Q: The target is a bacterial carboxymuconolactone decarboxylase family protein: SDTALGNYLAFQNAKTTFSNKEKQAVNLVVSQVNECLYCQSAHTLLGKLNGLTEEQTIEIRKGSASFDKRLDVLVTLAKEITAKKGFASTEA

The starting minibinder is: DEESEAEALKKLAKEILKDLFAYLKEEFASMEKLIDESGADPEEKENMKRKYREQFERIFERIFELLEELQ

Backbone model:
């Protein structure tokens, strides 16, 4: 609501530093949550072109990336913010 | 030690959440453009855009809530 709008405006100038690999990992998680089969296939291919193995893309779609700590945190957070949960803010 | 590892993870999580906000904002704009360019009726286009806007607003609220918890 109003508080979220104020915080949103504060982040308007944020810049992304995601690599192409990281972008595809986020897209894989989001497409899995949205159950978009075409999106899943497209982002799996783009992930492989950007250095992910097929096994890694399968793990990412399940919500983890045990092979890379930074990607693991990224994928876990992307799943948490897109999933329907009561709250996740007290987990740390 | 455990406190040092927790602080490093907290810092990484904050950085990633800020990057996720910026990236997903770009994805939302792209989704609205795809909806506008579709062949759907104008009323259906507005309904889809409204649903996606509500989704992204909830996602953004979750991002800010997590950032506040990590303060």
């Amino acid at each position: 609501s109003d508080t979220a709008l104020g915080n949103y405006l504060a982040f308007q100038n944020a810049k992304t530093t995601f690599s192409n690999k990281e972008k595809q990992a986020v897209n894989l998680v989001v497409s899995q949550v949205n159950e978009c089969l075409y999106c899943q296939s497209a982002h799996t291919l783009l992930g492989k072109l950007n250095g992910l193995t097929e096994e890694q893309t399968i793990e990412i779609r399940k919500g983890s990336a045990s092979f890379d700590k930074r990607l693991d945190v990224l994928v876990t957070l992307a799943k948490e913010i897109t999933a329907k949960k009561g709250f996740a803010s007290t987990e740390a | 030690d455990e406190e040092s590892e927790a602080e490093a993870l907290k810092k990484l999580a904050k950085e990633i959440l800020k990057d996720l906000f910026a990236y997903l904002k770009e994805e939302f704009a792209s989704m609205e453009k795809l909806i506008d360019e579709s062949g759907a009726d104008p009323e259906e286009k507005e309904n889809m855009k409204r649903k996606y806007r509500e989704q992204f607003e909830r996602i953004f609220e979750r991002i800010f809530e997590l950032l506040e918890e990590l303060q």

A: Every structure and binding outcome here is predicted, not measured.

Q: The first mutant combines E26Q and R62M. Binder Glu26, in helix 1, has no steady contact; Arg62, in helix 2, touches target Ile81 and Lys85 and hydrogen-bonds to Ala83's backbone. Does the pair undermine binding?

A: Yes, predicted binding weakens, and no reliable pose emerges. Losing the arginine's contacts may contribute. The starting design remains the incumbent, the best so far.

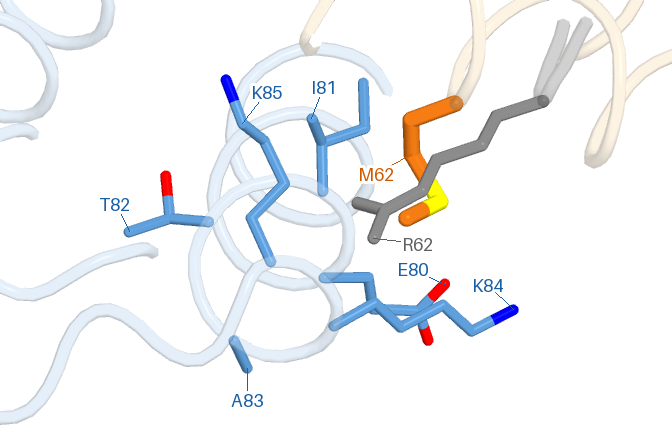
R62M beside target Ile81, Ala83 and Lys85, with the old side chain gray, the new orange and target residues blue. In every panel, a dashed line is a polar contact in that particular model; only those that persist from model to model count as bonds in the text.

Q: In helix 2, binder Ile59 rests against target Ile81 and Thr82, while Glu68 has no steady partner. How do I59L and E68I affect the favourability of binding?

A: It is predicted to hold, so neither is kept. Leucine reaches the same residues, suggesting that another hydrophobic shape fits there.

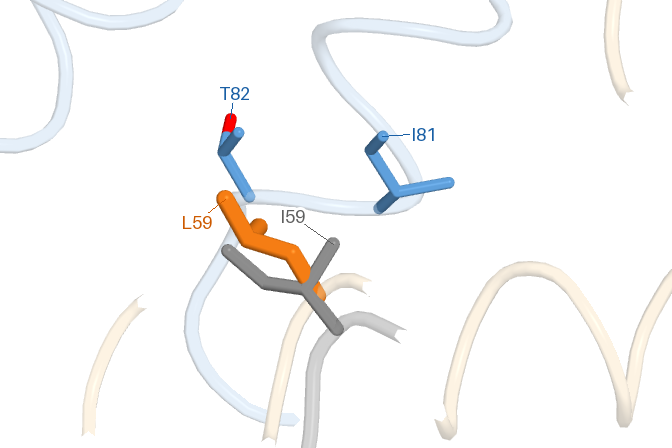
I59L beside target Ile81 and Thr82.

Q: Binder Leu20 nestles among target Phe18, Val26, Leu74, Leu77, Ala78 and Ile81. Phe64 touches target Tyr8 and Phe11, and Leu66 grazes target Ile81. Do L20V, F64P and L66D reduce affinity?

A: Yes, computed affinity falls, with no dependable pose. Valine may underfill that hydrophobic patch, or aspartate may sit poorly beside it, but the effects cannot be separated.

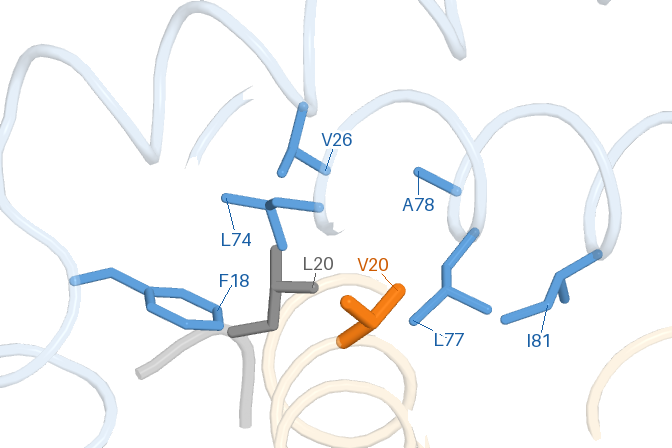
L20V among target Phe18, Val26, Leu74 and Leu77.

Q: Binder Asp19 hydrogen-bonds to target Thr17 and touches Phe18; binder Leu34 and Lys51 lack steady contacts. Is the design improved by D19Q, L34F and K51R?

A: The predictions say so, and this becomes the incumbent. Gln19 keeps the same partners and the other two still have none, so the contacts leave the gain unexplained.

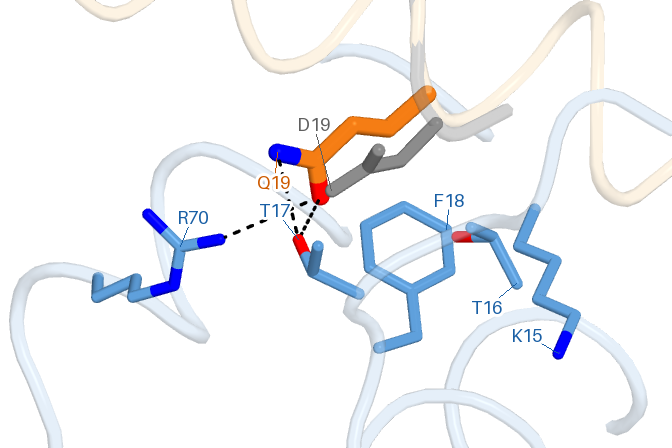
D19Q beside target Thr17 and Phe18.

Q: Binder Lys25 touches target Gln12, and Gln55 grazes target Asn34. True or false: K25L with Q55N binds less tightly.

A: False; modelled binding is roughly equal, and the incumbent stays. The pose shifts, Leu25 loses contact and Asn55 hydrogen-bonds to target Asn34, perhaps an even trade.

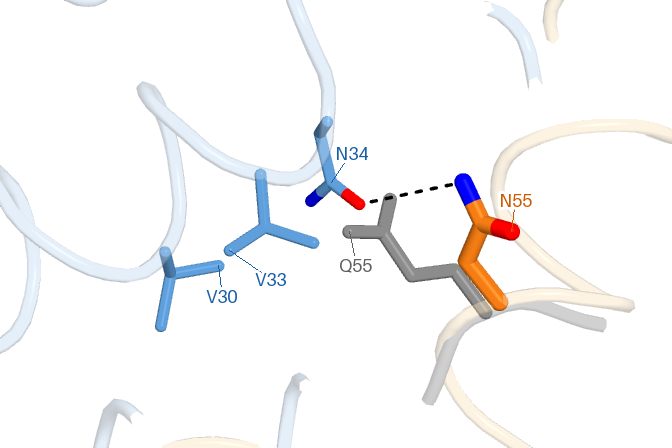
Q55N beside target Val30, Val33 and Asn34.

Q: Binder Leu17 leans on target Leu77, and Ile59 on target Ile81 and Thr82. Do L17F and I59N undermine the incumbent?

A: Yes, the mutant is predicted to bind worse and cannot be placed confidently. Polar asparagine plausibly suits target Ile81 poorly, though phenylalanine's bulk could also contribute.

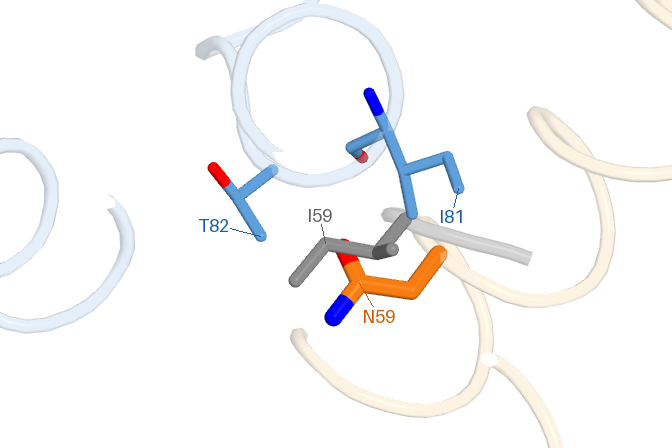
I59N beside target Ile81 and Thr82.

Q: Binder Ala13, in helix 1, only brushes target Leu77. How does A13K affect the favourability of binding?

A: It goes up in the prediction, and A13K is kept. Lys13 lies against target Leu77, probably using the hydrocarbon stretch of its side chain to cover surface that alanine hardly reaches. Binder Phe64 also gains contact with target Tyr8.

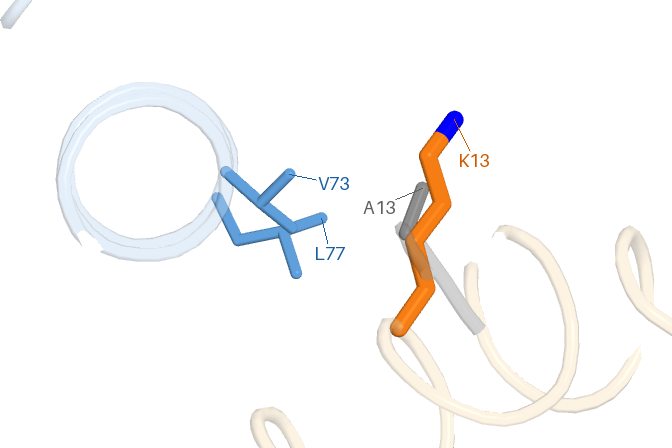
A13K beside target Val73 and Leu77.

Q: Binder Met31 skims target Cys39 and Gln40, while binder Phe56 has no steady contact. Do M31F and F56Y reduce affinity?

A: No, predicted affinity rises, and both carry forward. The contacts do not show why: Phe31 has no steady partner, Tyr56 just reaches target Val30, and binder Gln19 loses its hydrogen bond to target Thr17.

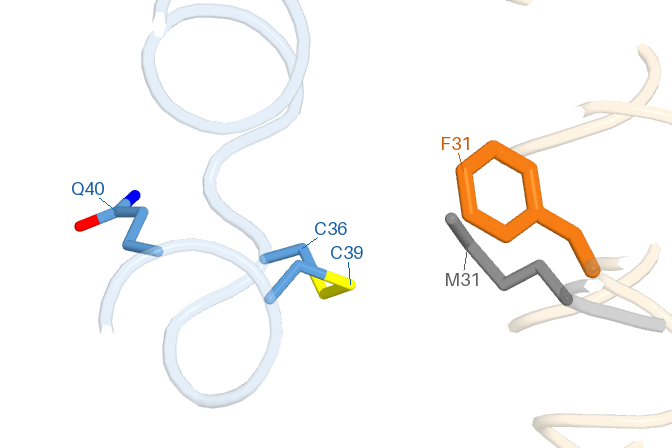
M31F near target Cys36, Cys39 and Gln40.

Q: In helix 2, binder Gln55 touches target Asn34, and Phe64 covers target Asn7, Tyr8 and Phe11. Do Q55V and F64P improve the binder?

A: It appears so in the modelling, making this the incumbent. Val55 meets target Asn34 and Thr82, while Pro64 has no steady contact and binder Lys18 and Ala22 lose theirs around target Phe11 and Ala14. Binder Phe34 gains target Cys39, Tyr52 gains target Val30, and Arg58 bonds to target Thr82's backbone. Proline usually disrupts helices, but near the chain's end it may be tolerated as the binder settles toward these other residues. Neither substitution can take sole credit.

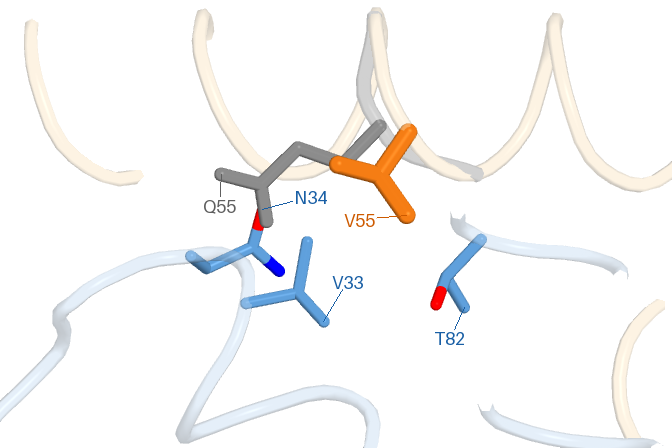
Q55V beside target Asn34 and Thr82, with the old binder laid onto the new pose.

Q: Binder Ile16 contacts target Val73, Leu74 and Leu77; Glu27 grazes target Asn27; Tyr52 spans target Val30, Asn34, Cys36 and Cys39. True or false: I16V, E27A and Y52V loosen binding.

A: True, predicted binding is far weaker. Val16 and Ala27 keep their partners, but Val52 merely brushes target Asn34, and binder Leu17, Phe34 and Arg58 each lose an interaction. Lost reach at position 52 is the likeliest cause, though it is not isolated.

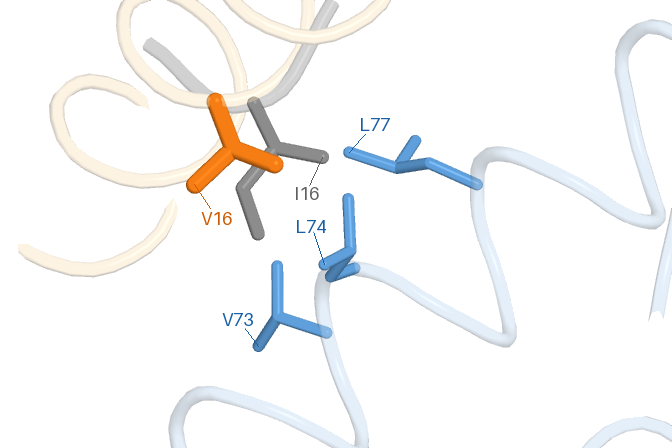
I16V beside target Val73, Leu74 and Leu77, with the old binder laid onto the new pose.

Q: Y52K replaces that same tyrosine, and I59M the isoleucine against target Ile81 and Thr82. Do they undermine the incumbent?

A: No, the mutant is predicted to keep pace, without replacing it. Lys52 retains target Val30 and Asn34 but loses the cysteines, while Met59 adds target Val30. Lysine's length may partly stand in for the ring, or methionine may offset a loss.

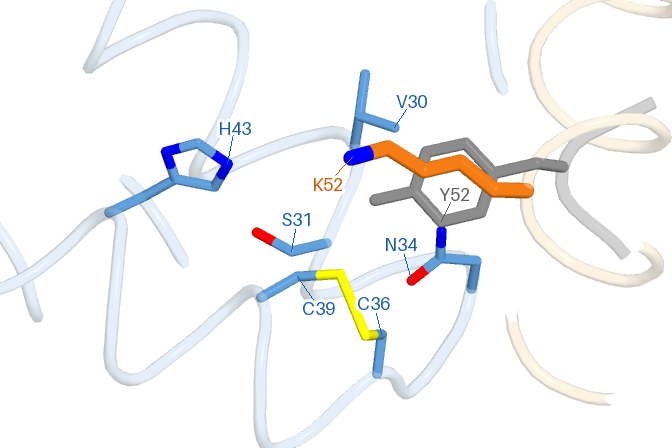
Y52K near target Val30, Asn34, Cys36 and Cys39.

Q: Binder Phe34 now sits against target Tyr38, Cys39, Ala42 and His43, and Arg51 forms a salt bridge with target Glu35. How do F34G and R51Q affect the favourability of binding?

A: It is computed to go down. Neither new residue holds a contact. Lost aromatic packing, lost charge pairing and glycine's tendency to loosen helices could all contribute.

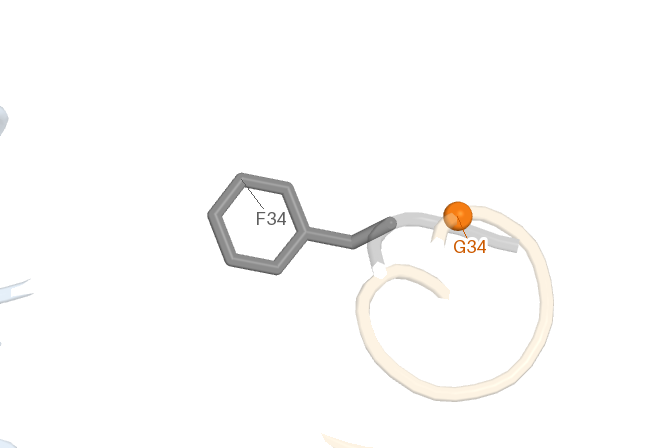
F34G, with the old binder laid onto the new pose.

Q: Binder Glu37 grazes target Tyr38, the binder's loop residue Ser38 rests on it, and binder Glu65 has no steady partner. Do E37S, S38V and E65Y reduce affinity?

A: Yes, expected affinity drops. Of the three, only Val38 touches the target, still at Tyr38. Binder Phe34 loses that ring and Arg62 loses a salt bridge to target Glu80, which may outweigh new contacts elsewhere.

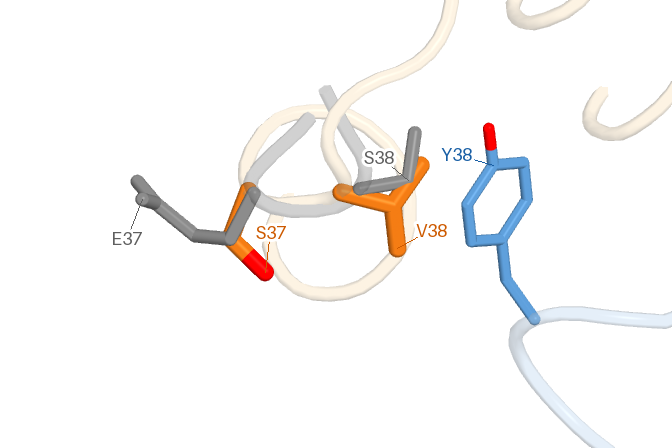
S38V and E37S beside target Tyr38, with the old binder laid onto the new pose.

Q: Binder Arg58 bonds to target Thr82's backbone and touches Lys84, while Ile59 meets target Ile81 and Thr82. Is the binder improved by R58Q and I59M?

A: It is predicted to be, and both are kept. Gln58 hydrogen-bonds to the backbones of target Ile81, Thr82 and Ala83, and Met59 extends its packing to target Val30. Either the added bonds or methionine's longer hydrophobic reach could be responsible.

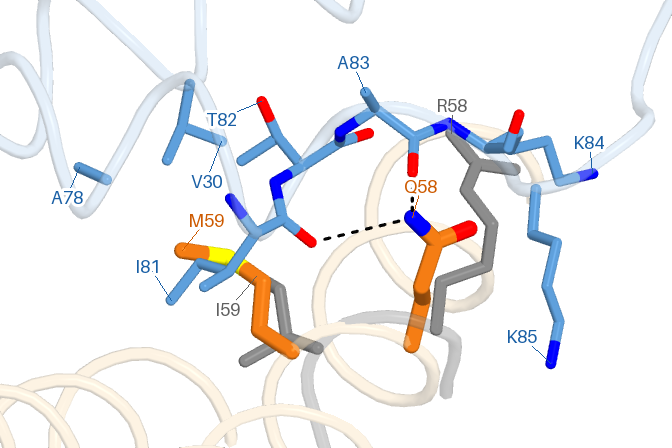
R58Q and I59M beside target Val30, Ile81, Thr82 and Ala83.

Q: In helix 1, binder Ile16 touches target Arg70, Val73 and Leu74, and Ala22 touches target Thr16. True or false: I16W with A22W binds less tightly.

A: True, by a large predicted margin. Trp16 adds target Phe18 and Leu77, but Trp22 has no steady contact, binder Leu12 loses target Val73, and Gln19 loses its hydrogen bonds to target Thr16. The bulky rings may push their neighbours out of place.

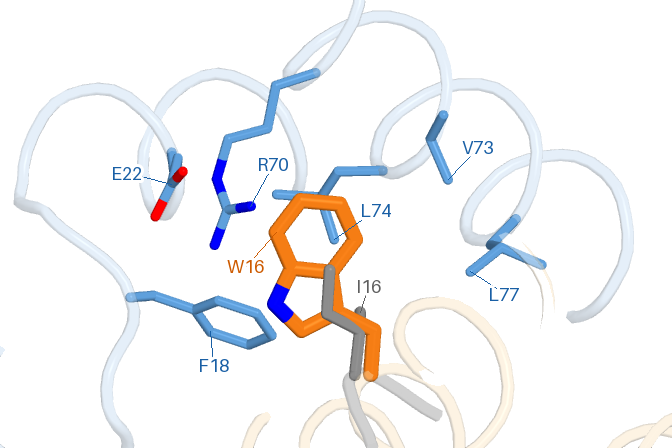
I16W among target Phe18, Arg70, Val73, Leu74 and Leu77.

Q: Binder Lys18 has no steady contact, and Met59 bridges target Val30, Ile81 and Thr82. Do K18Y and M59F undermine binding?

A: No, modelled binding keeps pace, and the incumbent stays. Tyr18 reaches target Phe11 and Phe59 adds target Ala78, but binder Gln58 loses two backbone partners, possibly cancelling the gains.

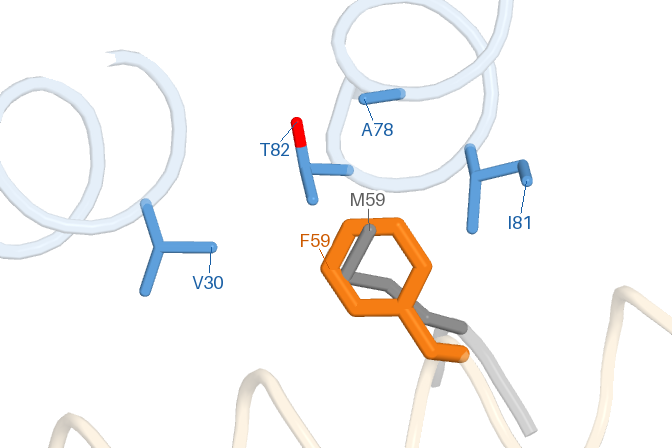
M59F beside target Val30, Ala78, Ile81 and Thr82.

Q: Binder Ala22 rests on target Thr16, and Val55 on target Asn34 and Thr82. How do A22Q and V55L affect the favourability of binding?

A: It is essentially unaffected in the prediction, so neither is kept. Leu55 adds target Val30 and Val33, while Gln22 loses contact and binder Gln19 trades bonds to target Thr16 and Thr17 for one to Arg70. Extra packing may balance the lost bonds.

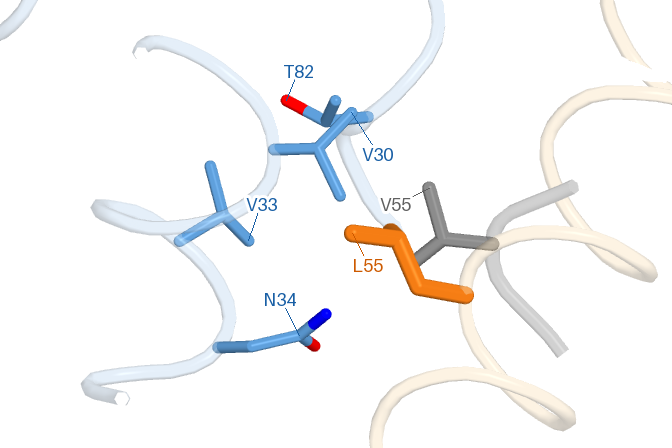
V55L beside target Val30, Val33, Asn34 and Thr82.

Q: Binder Tyr23, in helix 1, contacts target Thr16, Phe18, Lys23 and Val26 and hydrogen-bonds to Asn27. Binder Leu24 skims target Val26. Do Y23R and L24A reduce affinity?

A: Yes, predicted affinity falls sharply, leaving no credible pose. Arginine probably cannot reproduce the ring's packing and puts a positive charge near target Lys23. Shrinking Leu24 might also weaken the binder's own fold.

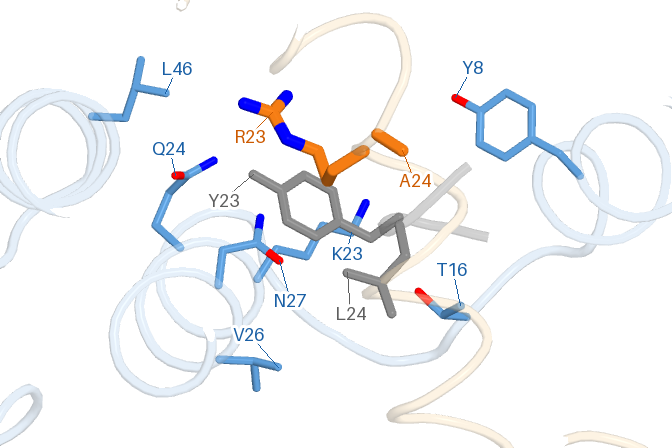
Y23R and L24A near target Thr16, Lys23, Val26 and Asn27.

Q: Binder Lys25 brushes target Phe11, Gln12 and Ala14; Gln58 has its three backbone partners and touches target Lys84. Do K25Q and Q58R improve the binder?

A: It appears not; predicted binding hardly changes. Gln25 grazes target Phe11, and Arg58 makes only glancing contacts. Those backbone bonds therefore seem dispensable, hinting that Met59 mattered more in the earlier gain.

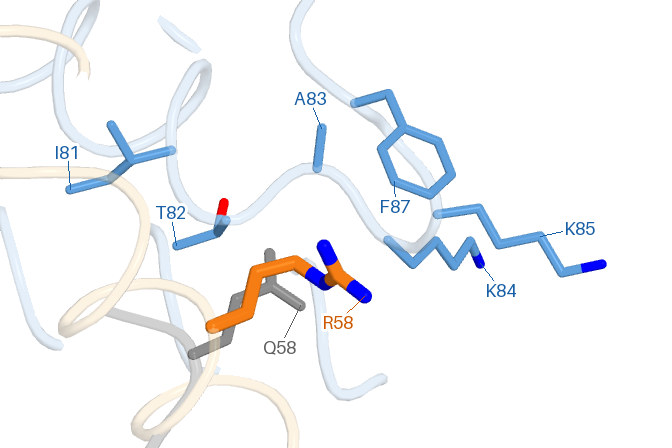
Q58R near target Ile81, Ala83, Lys85 and Phe87.

Q: Which design is best overall?

A: The incumbent carrying A13K, D19Q, M31F, L34F, K51R, Q55V, F56Y, R58Q, I59M and F64P. It has a confidently modelled interface and is predicted to bind far better than the start: DEESEAEALKKLKKEILKQLFAYLKEEFASFEKFIDESGADPEEKENMKRRYREVYEQMFERIPELLEELQ

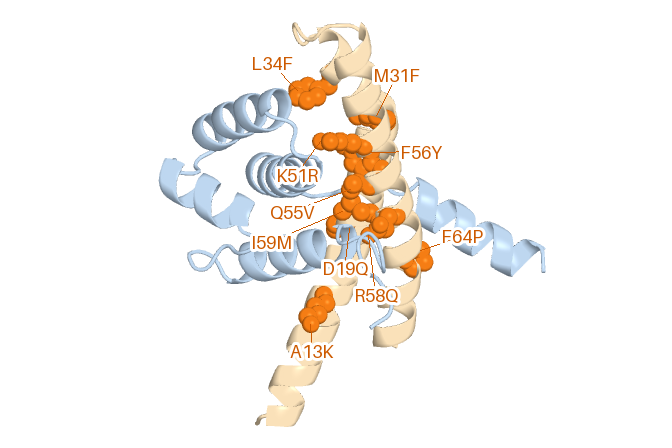
The final complex, with the target pale blue, the binder pale orange and side chains that differ from the start as orange spheres.

Q: What does this target want from a binder?

A: The predictions favour broad hydrophobic contact from both helices, though most substitutions come in groups, so individual roles are inferred. On helix 1, they favour aliphatic side chains at 12, 16 and 17 and a long one at 13, facing target Val73, Leu74 and Leu77. Binder Leu20 and Tyr23 cover target Phe18 and Val26, Gln19 offers hydrogen bonds to target Thr16 and Thr17, and an aromatic at 34 lies against target Tyr38 and His43.

On helix 2, they favour a long side chain at 52 reaching target Val30 and Asn34, valine or leucine at 55, and a hydrophobic residue such as methionine at 59, between target Val30 and Ile81. Arginines at 51 and 62 seem worth retaining, whereas 58 accepts glutamine or arginine and 64 needs no aromatic.

They disfavour mutants that shrink 20, 34 or 52 to small residues, put arginine at 23 or asparagine at 59, or crowd 16 and 22 with tryptophans.